The starting design is a 74-residue minibinder set against a bacterial enoyl-CoA hydratase.

Target sequence: MPAAKLGLGYGYGGVQQLVGLVGSAWASEILFSARRLSHDEALAIGLVNRVVPVADLEATVKELAGTIAANAPLTVTACKAAIREARKDPAQRDLERVSRLVEACFRSEDYKEGQAAFMAKRPARFQGR

Starting design: DDDDDDDVAIVVSPYGIGPAIKLSDLPEDEQKALEKKLVEEVLKVLDDDDDDEDDVEDFMEELSMIRDILYGDN

Folding the sequences together gives this model.
């Protein structure tokens, strides 16, 4: 049940997350109106990434996971950490951890492999190290 | 009721990849188990170590917010 229809207050953390996903204009409309959004609206504003028939759910999720798994694991780890920190208030961010993860990418065997594969016009083979 | 009942939204976030499923006639524990199973399978590709259980709970909370916005009264 949307909070505005029940007279409930949303916690700041939930509001912060919503603003980070859709921006303050859409967060304001969603929260003040308490209306449901359609799947088309949710796609358009960045609340969700895909809308598929339920029969395609497992295949779609596994395809996305497989695409991610083909990339350099240390790079994916660094991006994950950076995006998590970007969603926090500035005072709460651990940017030194993000910097260490990025540095690990540049020092990795995978970075060397990525460059070599690119120059050779072949698929890269990443090992997570 | 404006959305197709057979459609499902898929969310990609730093906590996981998984569905915001419209709750239906399935028992709640079965729906949560399906969502958690899919999230856990995807965590293998986003897994960087120690935070997997916290990531699953954070993602399930995010999915709950998204389900409220899409479906409301579930």
């Amino acid at each position: 049940m949307p909070a505005a229809k029940l007279g409930l207050g949303y916690g700041y953390g939930g509001v912060q997350q919503l603003v980070g996903l859709v921006g303050s204009a859409w967060a304001s409309e969603i929260l003040f109106s308490a209306r449901r959004l359609s799947h088309d609206e949710a796609l358009a504003i960045g609340l969700v990434n895909r809308v598929v028939p339920v029969a395609d759910l497992e295949a779609t999720v596994k395809e996305l996971a497989g695409t991610i798994a083909a990339n350099a694991p240390l790079t994916v780890t660094a991006c994950k950490a950076a995006i998590r920190e970007a969603r926090k208030d500035p005072a709460q961010r651990d940017l030194e951890r993000v910097s260490r993860l990025v540095e690990a990418c540049f020092r990795s065997e995978d970075y060397k492999e990525g460059q070599a594969a690119f120059m050779a016009k072949r698929p890269a083979r990443f090992q997570g190290r | 009721d404006d959305d197709d009942d057979d459609d499902v939204a898929i969310v990609v976030s730093p906590y996981g990849i998984g569905p915001a499923i419209k709750l239906s006639d399935l028992p709640e524990d079965e729906q949560k188990a399906l969502e958690k199973k899919l999230v856990e399978e995807v965590l293998k590709v986003l897994d960087d170590d120690d935070d997997d259980e916290d990531d699953v709970e954070d993602f399930m909370e995010e999915l709950s917010m998204i389900r409220d916005i899409l479906y409301g009264d579930n």

All structures and shifts in binding described here are computed, and none has been checked by experiment.

The binder's first strand pairs with the target strand around Asn49 to Val52, placing binder Val8 and Ile10 against a hydrophobic patch centred on target Leu57. The binder's second helix follows the target helix that carries Ala65, Ile68 and Ala69. Its third helix offers acidic side chains to target Lys80, Arg84 and Arg87, then ends against target Leu37, His39 and Leu47. Each mutant is compared with the reference, the best design so far, beginning with this one.

## Mutant 1: I10T, V42F, L70S

Together, I10T, V42F and L70S greatly reduce predicted binding. Binder Ile10 lies against target Val52, Leu57, Thr60 and Val61, whereas threonine only grazes the area and loses the backbone hydrogen bonds to target Asn49 and Arg50. Binder Ser70 gives up target His39, while Phe42 gains contact along the target helix. A polar residue disturbing the paired strand is a plausible cause, though it is not isolated.

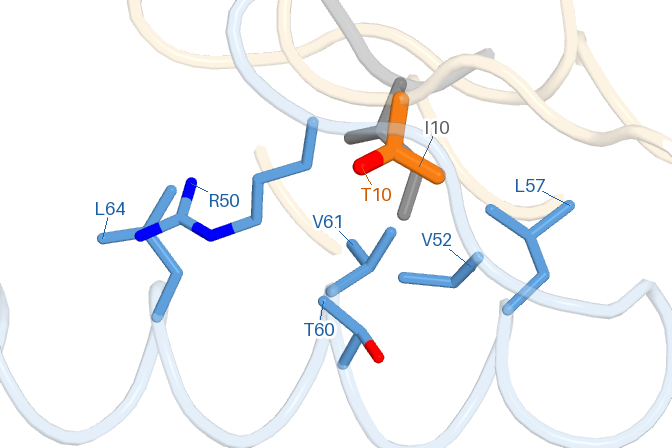
I10T, with the old side chain in gray, the new one in orange, and target residues including Val52, Leu57 and Val61 in blue. Each close-up shows one of several predicted models, with close polar atoms joined by dashes; some don't hold up in repeat predictions, and the text doesn't count them.

## Mutant 2: S13E

S13E alone is predicted to bind far worse. Binder Ser13, at the end of the first strand, lightly touches target Arg87. Glutamate forms no salt bridge there and only brushes target Asn49. These contacts do not explain so large a loss, though a longer, charged side chain may be hard to accommodate here.

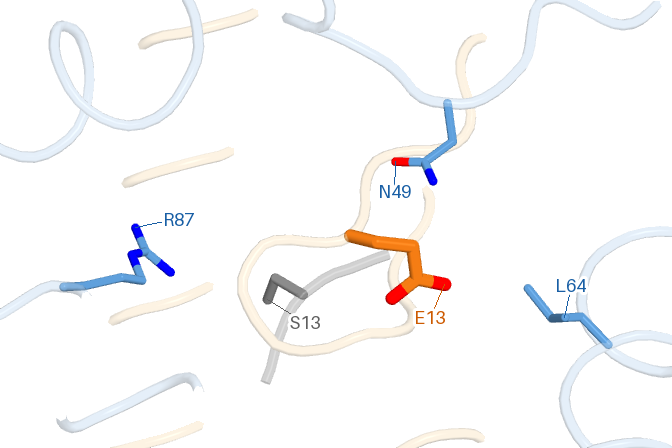
S13E beside target Asn49, Leu64 and Arg87.

## Mutant 3: V45E

With V45E, predicted binding improves, and this mutant becomes the reference. Binder Val45, in the second helix, rests on target Ala65, Ile68 and Ala69; glutamate keeps only a glancing contact with Ala65. The binder backbone gains a hydrogen bond from Pro14 to target Arg84 and loses one from Leu46 to target Lys80. Losing hydrophobic contact does not explain a gain, so the helix may be settling differently.

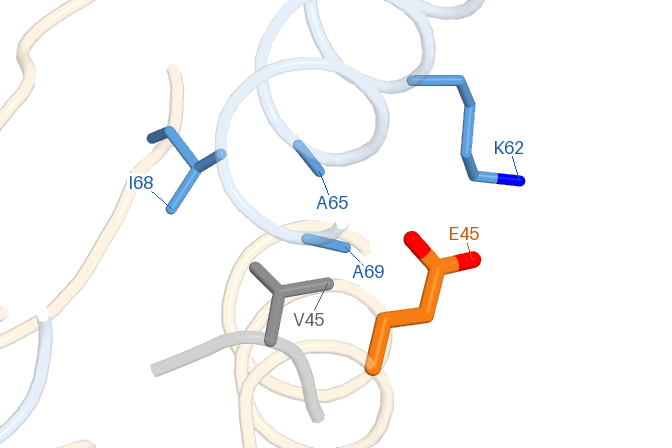
V45E near target Lys62, Ala65, Ile68 and Ala69.

## Mutant 4: D1S, D7Y, D73S

D1S, D7Y and D73S leave predicted binding essentially unchanged. In the binder's first strand, Tyr7 keeps the aspartate's contacts with target Val51 and Val52 and adds Pro53. At the binder's ends, Ser73 reaches target Met1 and position 1 stays free. The added contacts bring no net benefit, and the reference stands.

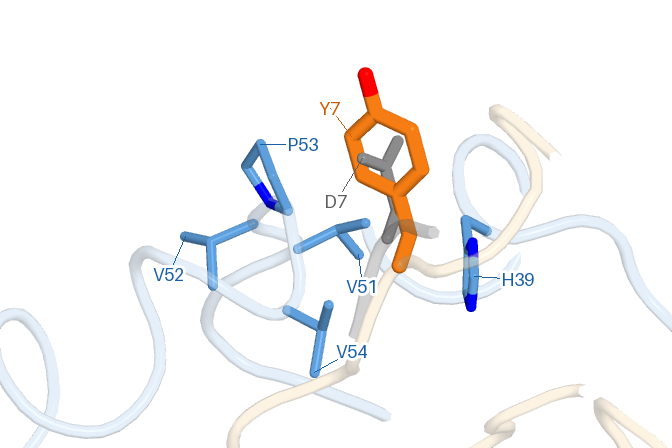
D7Y alongside target Val51, Val52 and Pro53.

## Mutant 5: D7Y, D48L

The pair D7Y and D48L ranks better, and both changes are carried forward. Binder Tyr7 again reaches target Pro53. In the loop after the second helix, binder position 48 trades a salt bridge with target Lys80 for nonpolar contact with target Pro73 and Val76. Leucine plausibly suits that surface, but neither change is tested alone, so the gain belongs to the pair.

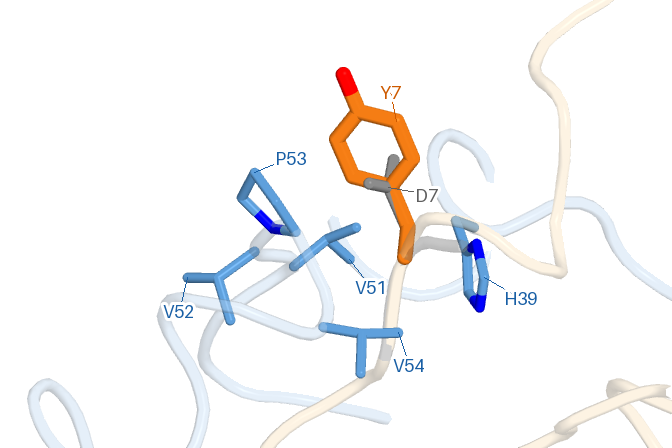
D7Y with target His39 and the stretch from Val51 to Val54.

## Mutant 6: D6Y, V42L, L48M

By the model, D6Y, V42L and L48M make the design less likely to bind, and they are dropped. Binder Tyr6 keeps the backbone bond to target Val54, and Leu42 meets target Val61 more fully than valine does. Binder Met48 leaves target Pro73 and Val76 and only skims Lys80. Binder Pro14, Ile17 and Leu23 also lose contacts, suggesting a wider shift that cannot be assigned to one change.

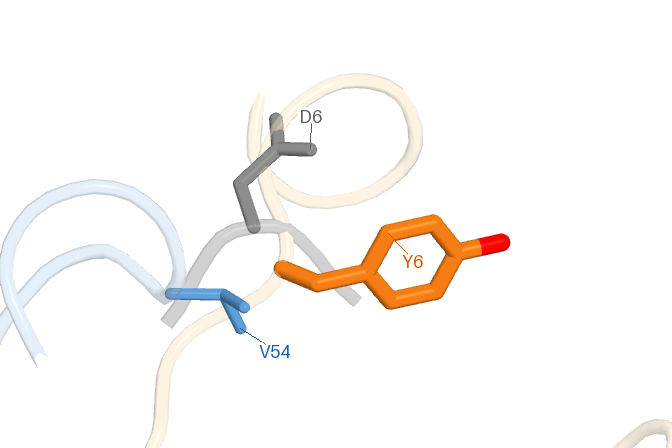
D6Y next to target Val54.

## Mutant 7: L38F, L70Y

The mutant carrying L38F and L70Y ranks level with the reference. Binder Phe38 extends from target Leu57 to Glu58 and Val61. Binder Tyr70 gains a hydrogen bond to target His39, but its neighbour Tyr71 loses hold of that histidine, and binder Ile69 loses its backbone bond to target Leu37. The gains and losses may cancel, and neither change is kept.

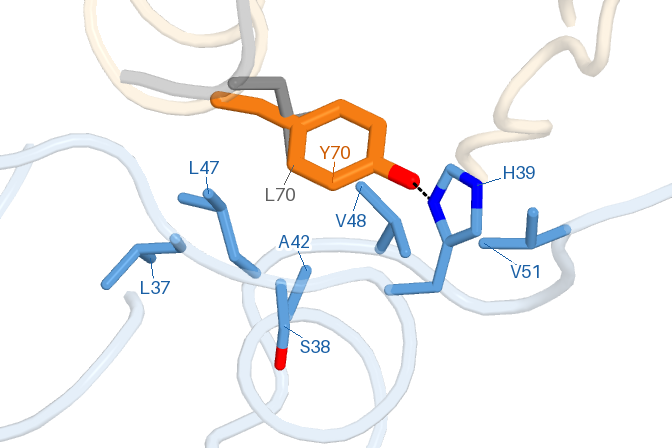
L70Y among target Leu37, His39, Ala42 and Leu47.

## Mutant 8: D5E, A9P, F59M

Combining D5E, A9P and F59M improves predicted binding and gives a new reference. In the first strand, binder Pro9 retains alanine's contact with target Val48 and adds His39, while binder Leu70 moves from target His39 to Leu37. Binder positions 5 and 59 have no lasting target contact before or after. Proline may help by filling space and stiffening the backbone, although indirect effects of the other changes remain possible.

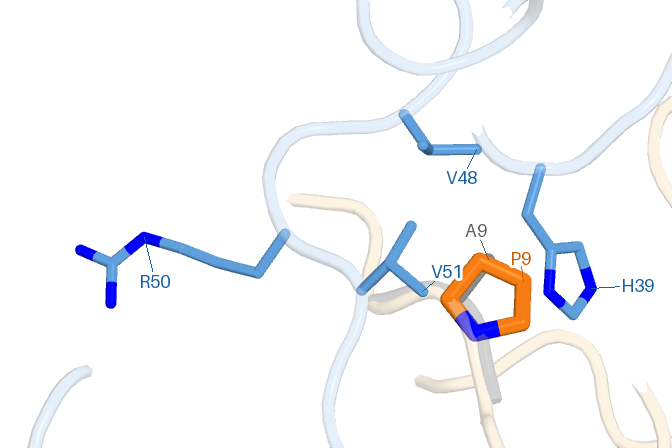
A9P near target His39, Val48, Arg50 and Val51.

## Mutant 9: L38I, L48D

Predicted binding is about the same with L38I and L48D, so the reference stays. Binder Ile38 keeps target Leu57 and adds Val61. Binder Asp48 loses the leucine's contacts with target Pro73 and Val76, along with a backbone hydrogen bond to Thr77. Either these loop contacts matter little here or gains elsewhere compensate.

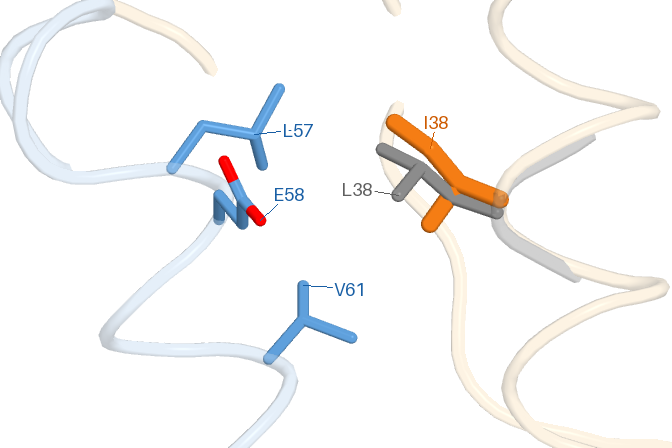
L38I facing target Leu57, Glu58 and Val61.

## Mutant 10: D6K, K36R

D6K and K36R make no appreciable difference to predicted binding and are not kept. Binder position 6 retains its backbone hydrogen bond to target Val54 despite the charge reversal, as suits a bond that needs no side chain. Binder position 36, in the second helix, has no stable target contact as lysine or arginine.

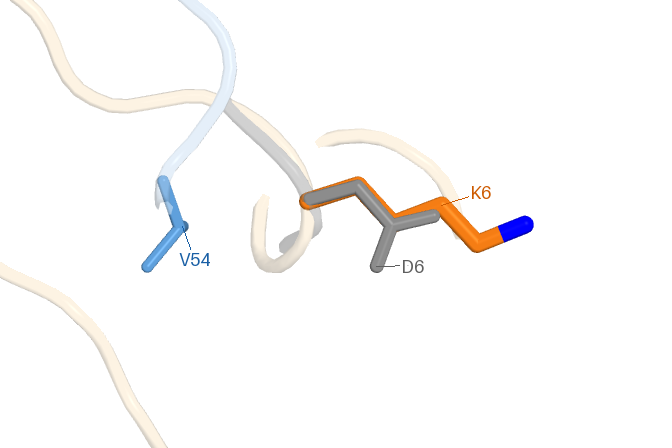
D6K beside target Val54.

## Mutant 11: D6T

On its own, D6T ranks alongside the reference and does not replace it. Threonine preserves the backbone bond to target Val54, and binder Val12 picks up contact with target Leu64. This single change suggests that the negative charge at binder position 6 is dispensable.

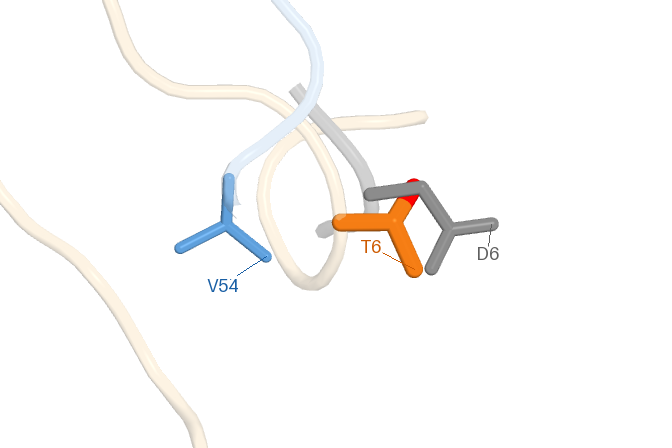
D6T shown with target Val54.

## Mutant 12: L48F, D58Y

With L48F and D58Y, the design is predicted to bind about as well as the reference, which remains in place. Binder Phe48 lies against target Val76 and Lys80, giving up leucine's contacts with Pro73 and Thr77. Binder position 58 only grazes target Arg84 as aspartate or tyrosine. Aromatic bulk seems to offer little at these sites.

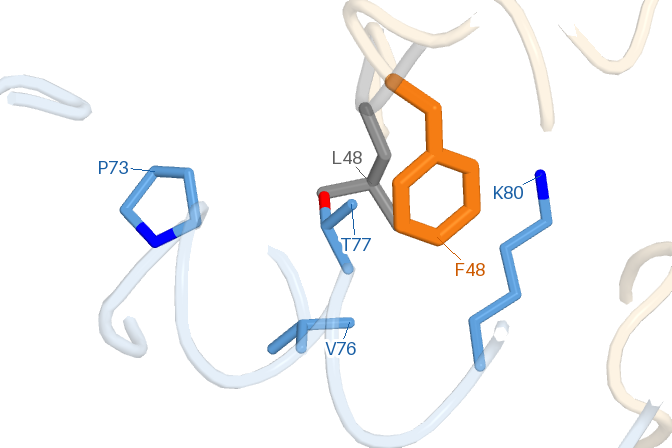
L48F near target Pro73, Val76, Thr77 and Lys80.

## Mutant 13: D6M, G72D

Predicted binding holds steady after D6M and G72D, and neither is adopted. Binder Met6 makes the same backbone bond to target Val54. In the binder's tail, Gly72 brushes target Arg36, whereas aspartate hydrogen-bonds to the backbone of target Met1. A bond between chain ends that are probably mobile may be worth little.

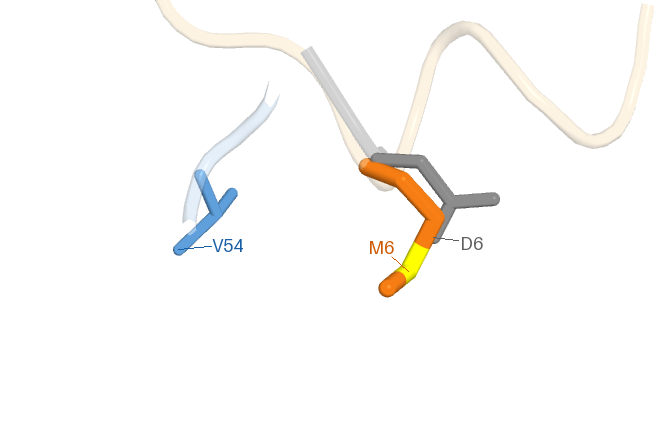
D6M adjacent to target Val54.

## Mutant 14: Y15E, N74Q

Y15E and N74Q leave the design no more or less likely to bind, by the model, and the reference stands. In the loop after the first strand, binder Glu15 keeps tyrosine's contact with target Arg84 and forms salt bridges with Arg84 and Arg87. Binder Glu62 loses its own bridge to target Arg87, so the new acid may largely be replacing an existing partner. Binder position 74 remains peripheral.

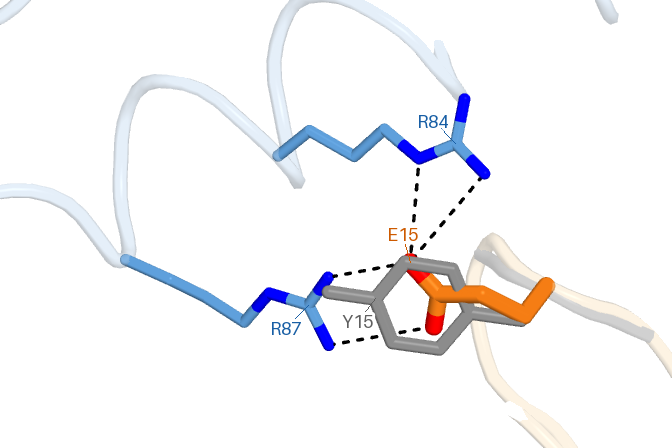
Y15E with target Arg84 and Arg87.

## Mutant 15: Y7K, Y15N

The changes Y7K and Y15N have little effect on predicted binding and are left behind. Binder Lys7 still lies along target Val51 and Val52 but loses Pro53. Binder Asn15 replaces the ring's contact with target Arg84 with a hydrogen bond, and the backbone of binder Pro14 also bonds to that arginine. Neither tyrosine appears essential.

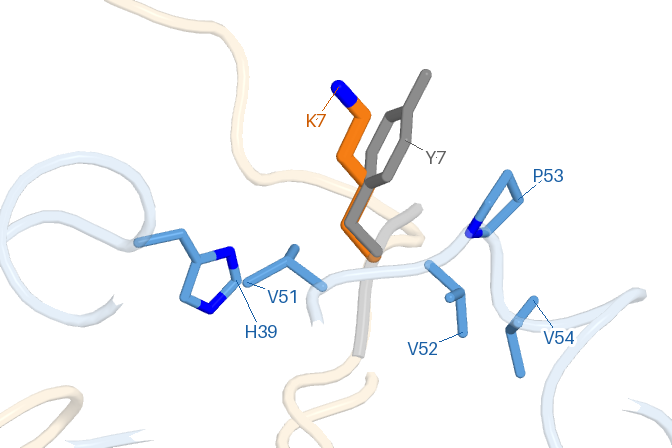
Y7K beside target Val51, Val52 and Pro53.

## Mutant 16: M65L

M65L ranks about the same as the reference and is not retained. In the third helix, binder Met65 touches target Gln17 and Leu18, while the shorter, branched leucine reaches only Gln17. The lost contact seems to contribute little.

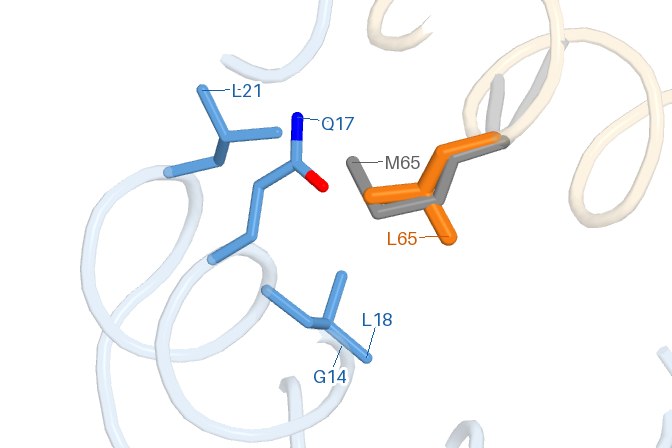
M65L facing target Gly14, Gln17, Leu18 and Leu21.

## Mutant 17: L46I, I66M

Predicted binding is unchanged by L46I and I66M, and so is the reference. Binder Ile46 keeps leucine's contacts with target Ala65 and Ile68 but loses Ala69. Binder Met66 meets target Leu47 as isoleucine does. Both swaps preserve hydrophobic character, which probably explains the tolerance.

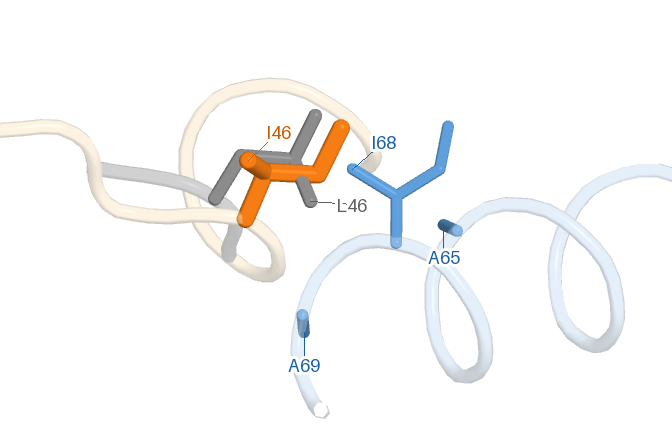
L46I alongside target Ala65, Ile68 and Ala69.

## Mutant 18: D4E, L38I, Y71A

D4E, L38I and Y71A together are neutral for predicted binding and are not carried forward. Binder position 4 loses a faint contact with target His39, and Ile38 again adds target Val61. Binder Ala71 gives up tyrosine's hydrogen bond and close contact with target His39. The backbone bond to target Leu37 passes from binder Ile69 to Leu70, and binder Asn74 finds target Ala3 and Leu31, a rearrangement that may offset the missing ring.

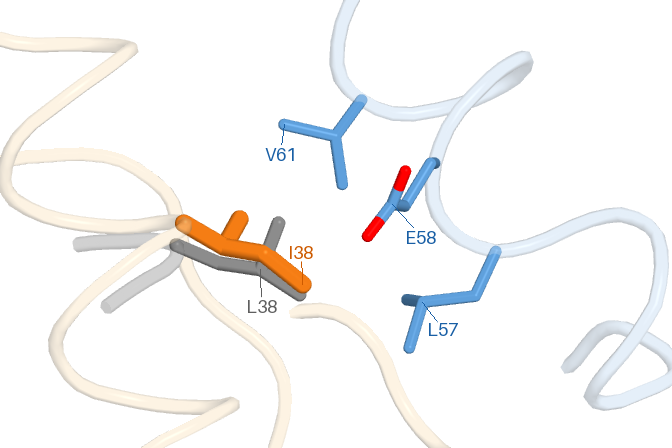
L38I near target Leu57, Glu58 and Val61.

## The final design

The best design overall is mutant 8, which carries D5E, D7Y, A9P, V45E, D48L and F59M. It is predicted to bind far better than the starting design, and its interface is modelled with confidence.

Final design: DDDDEDYVPIVVSPYGIGPAIKLSDLPEDEQKALEKKLVEEVLKELDLDDDDEDDVEDMMEELSMIRDILYGDN

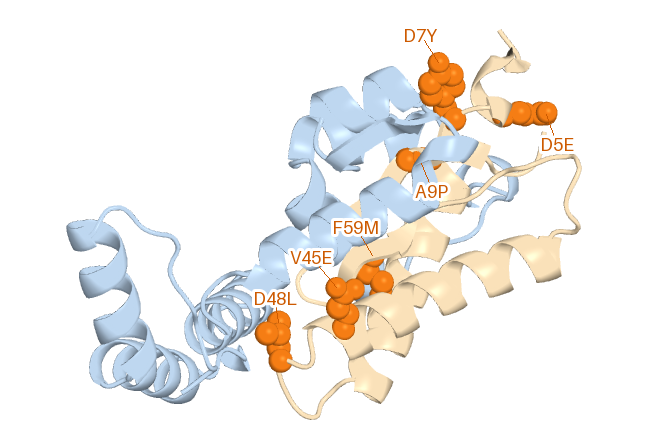
The whole final complex, with the target in pale blue, the binder in pale orange and side chains that differ from the start as orange spheres.

## What this target wants from a binder

The predictions favor a binder strand whose backbone bonds to the target from Asn49 to Val54, with hydrophobic side chains at binder positions 8 and 10 covering the patch around target Leu57. Both large predicted losses involve this strand. Glutamate at binder position 13 is the clearest thing to avoid, and a polar residue at position 10 is suspect, though tested only with other changes. Binder Pro9 belongs to a favored combination. Position 6 keeps its backbone bond with every side chain tried, although tyrosine there is part of a mutant that ranks worse.

Along the second helix, the predictions prefer glutamate to valine at binder position 45, the only gain traced to a single change. Nonpolar residues at binder positions 38 and 46 cover target Leu57, Ala65 and Ile68, with some freedom of shape. Enlarging binder Val42 deserves caution, since both mutants that do so rank worse, each with other changes. Binder Tyr7 and Leu48 are favored as a pair, yet each can be replaced in some combinations without predicted cost.

In the third helix, the favored design keeps acidic binder residues Asp55 and Glu62 opposite target Lys80, Arg84 and Arg87, and hydrophobic binder residues Ile66 and Ile69 on the surface around target Leu47. A further acid at binder position 15, larger rings at 38, 48, 58 or 70, and extra contacts from the tail bring no predicted gain in the combinations tried.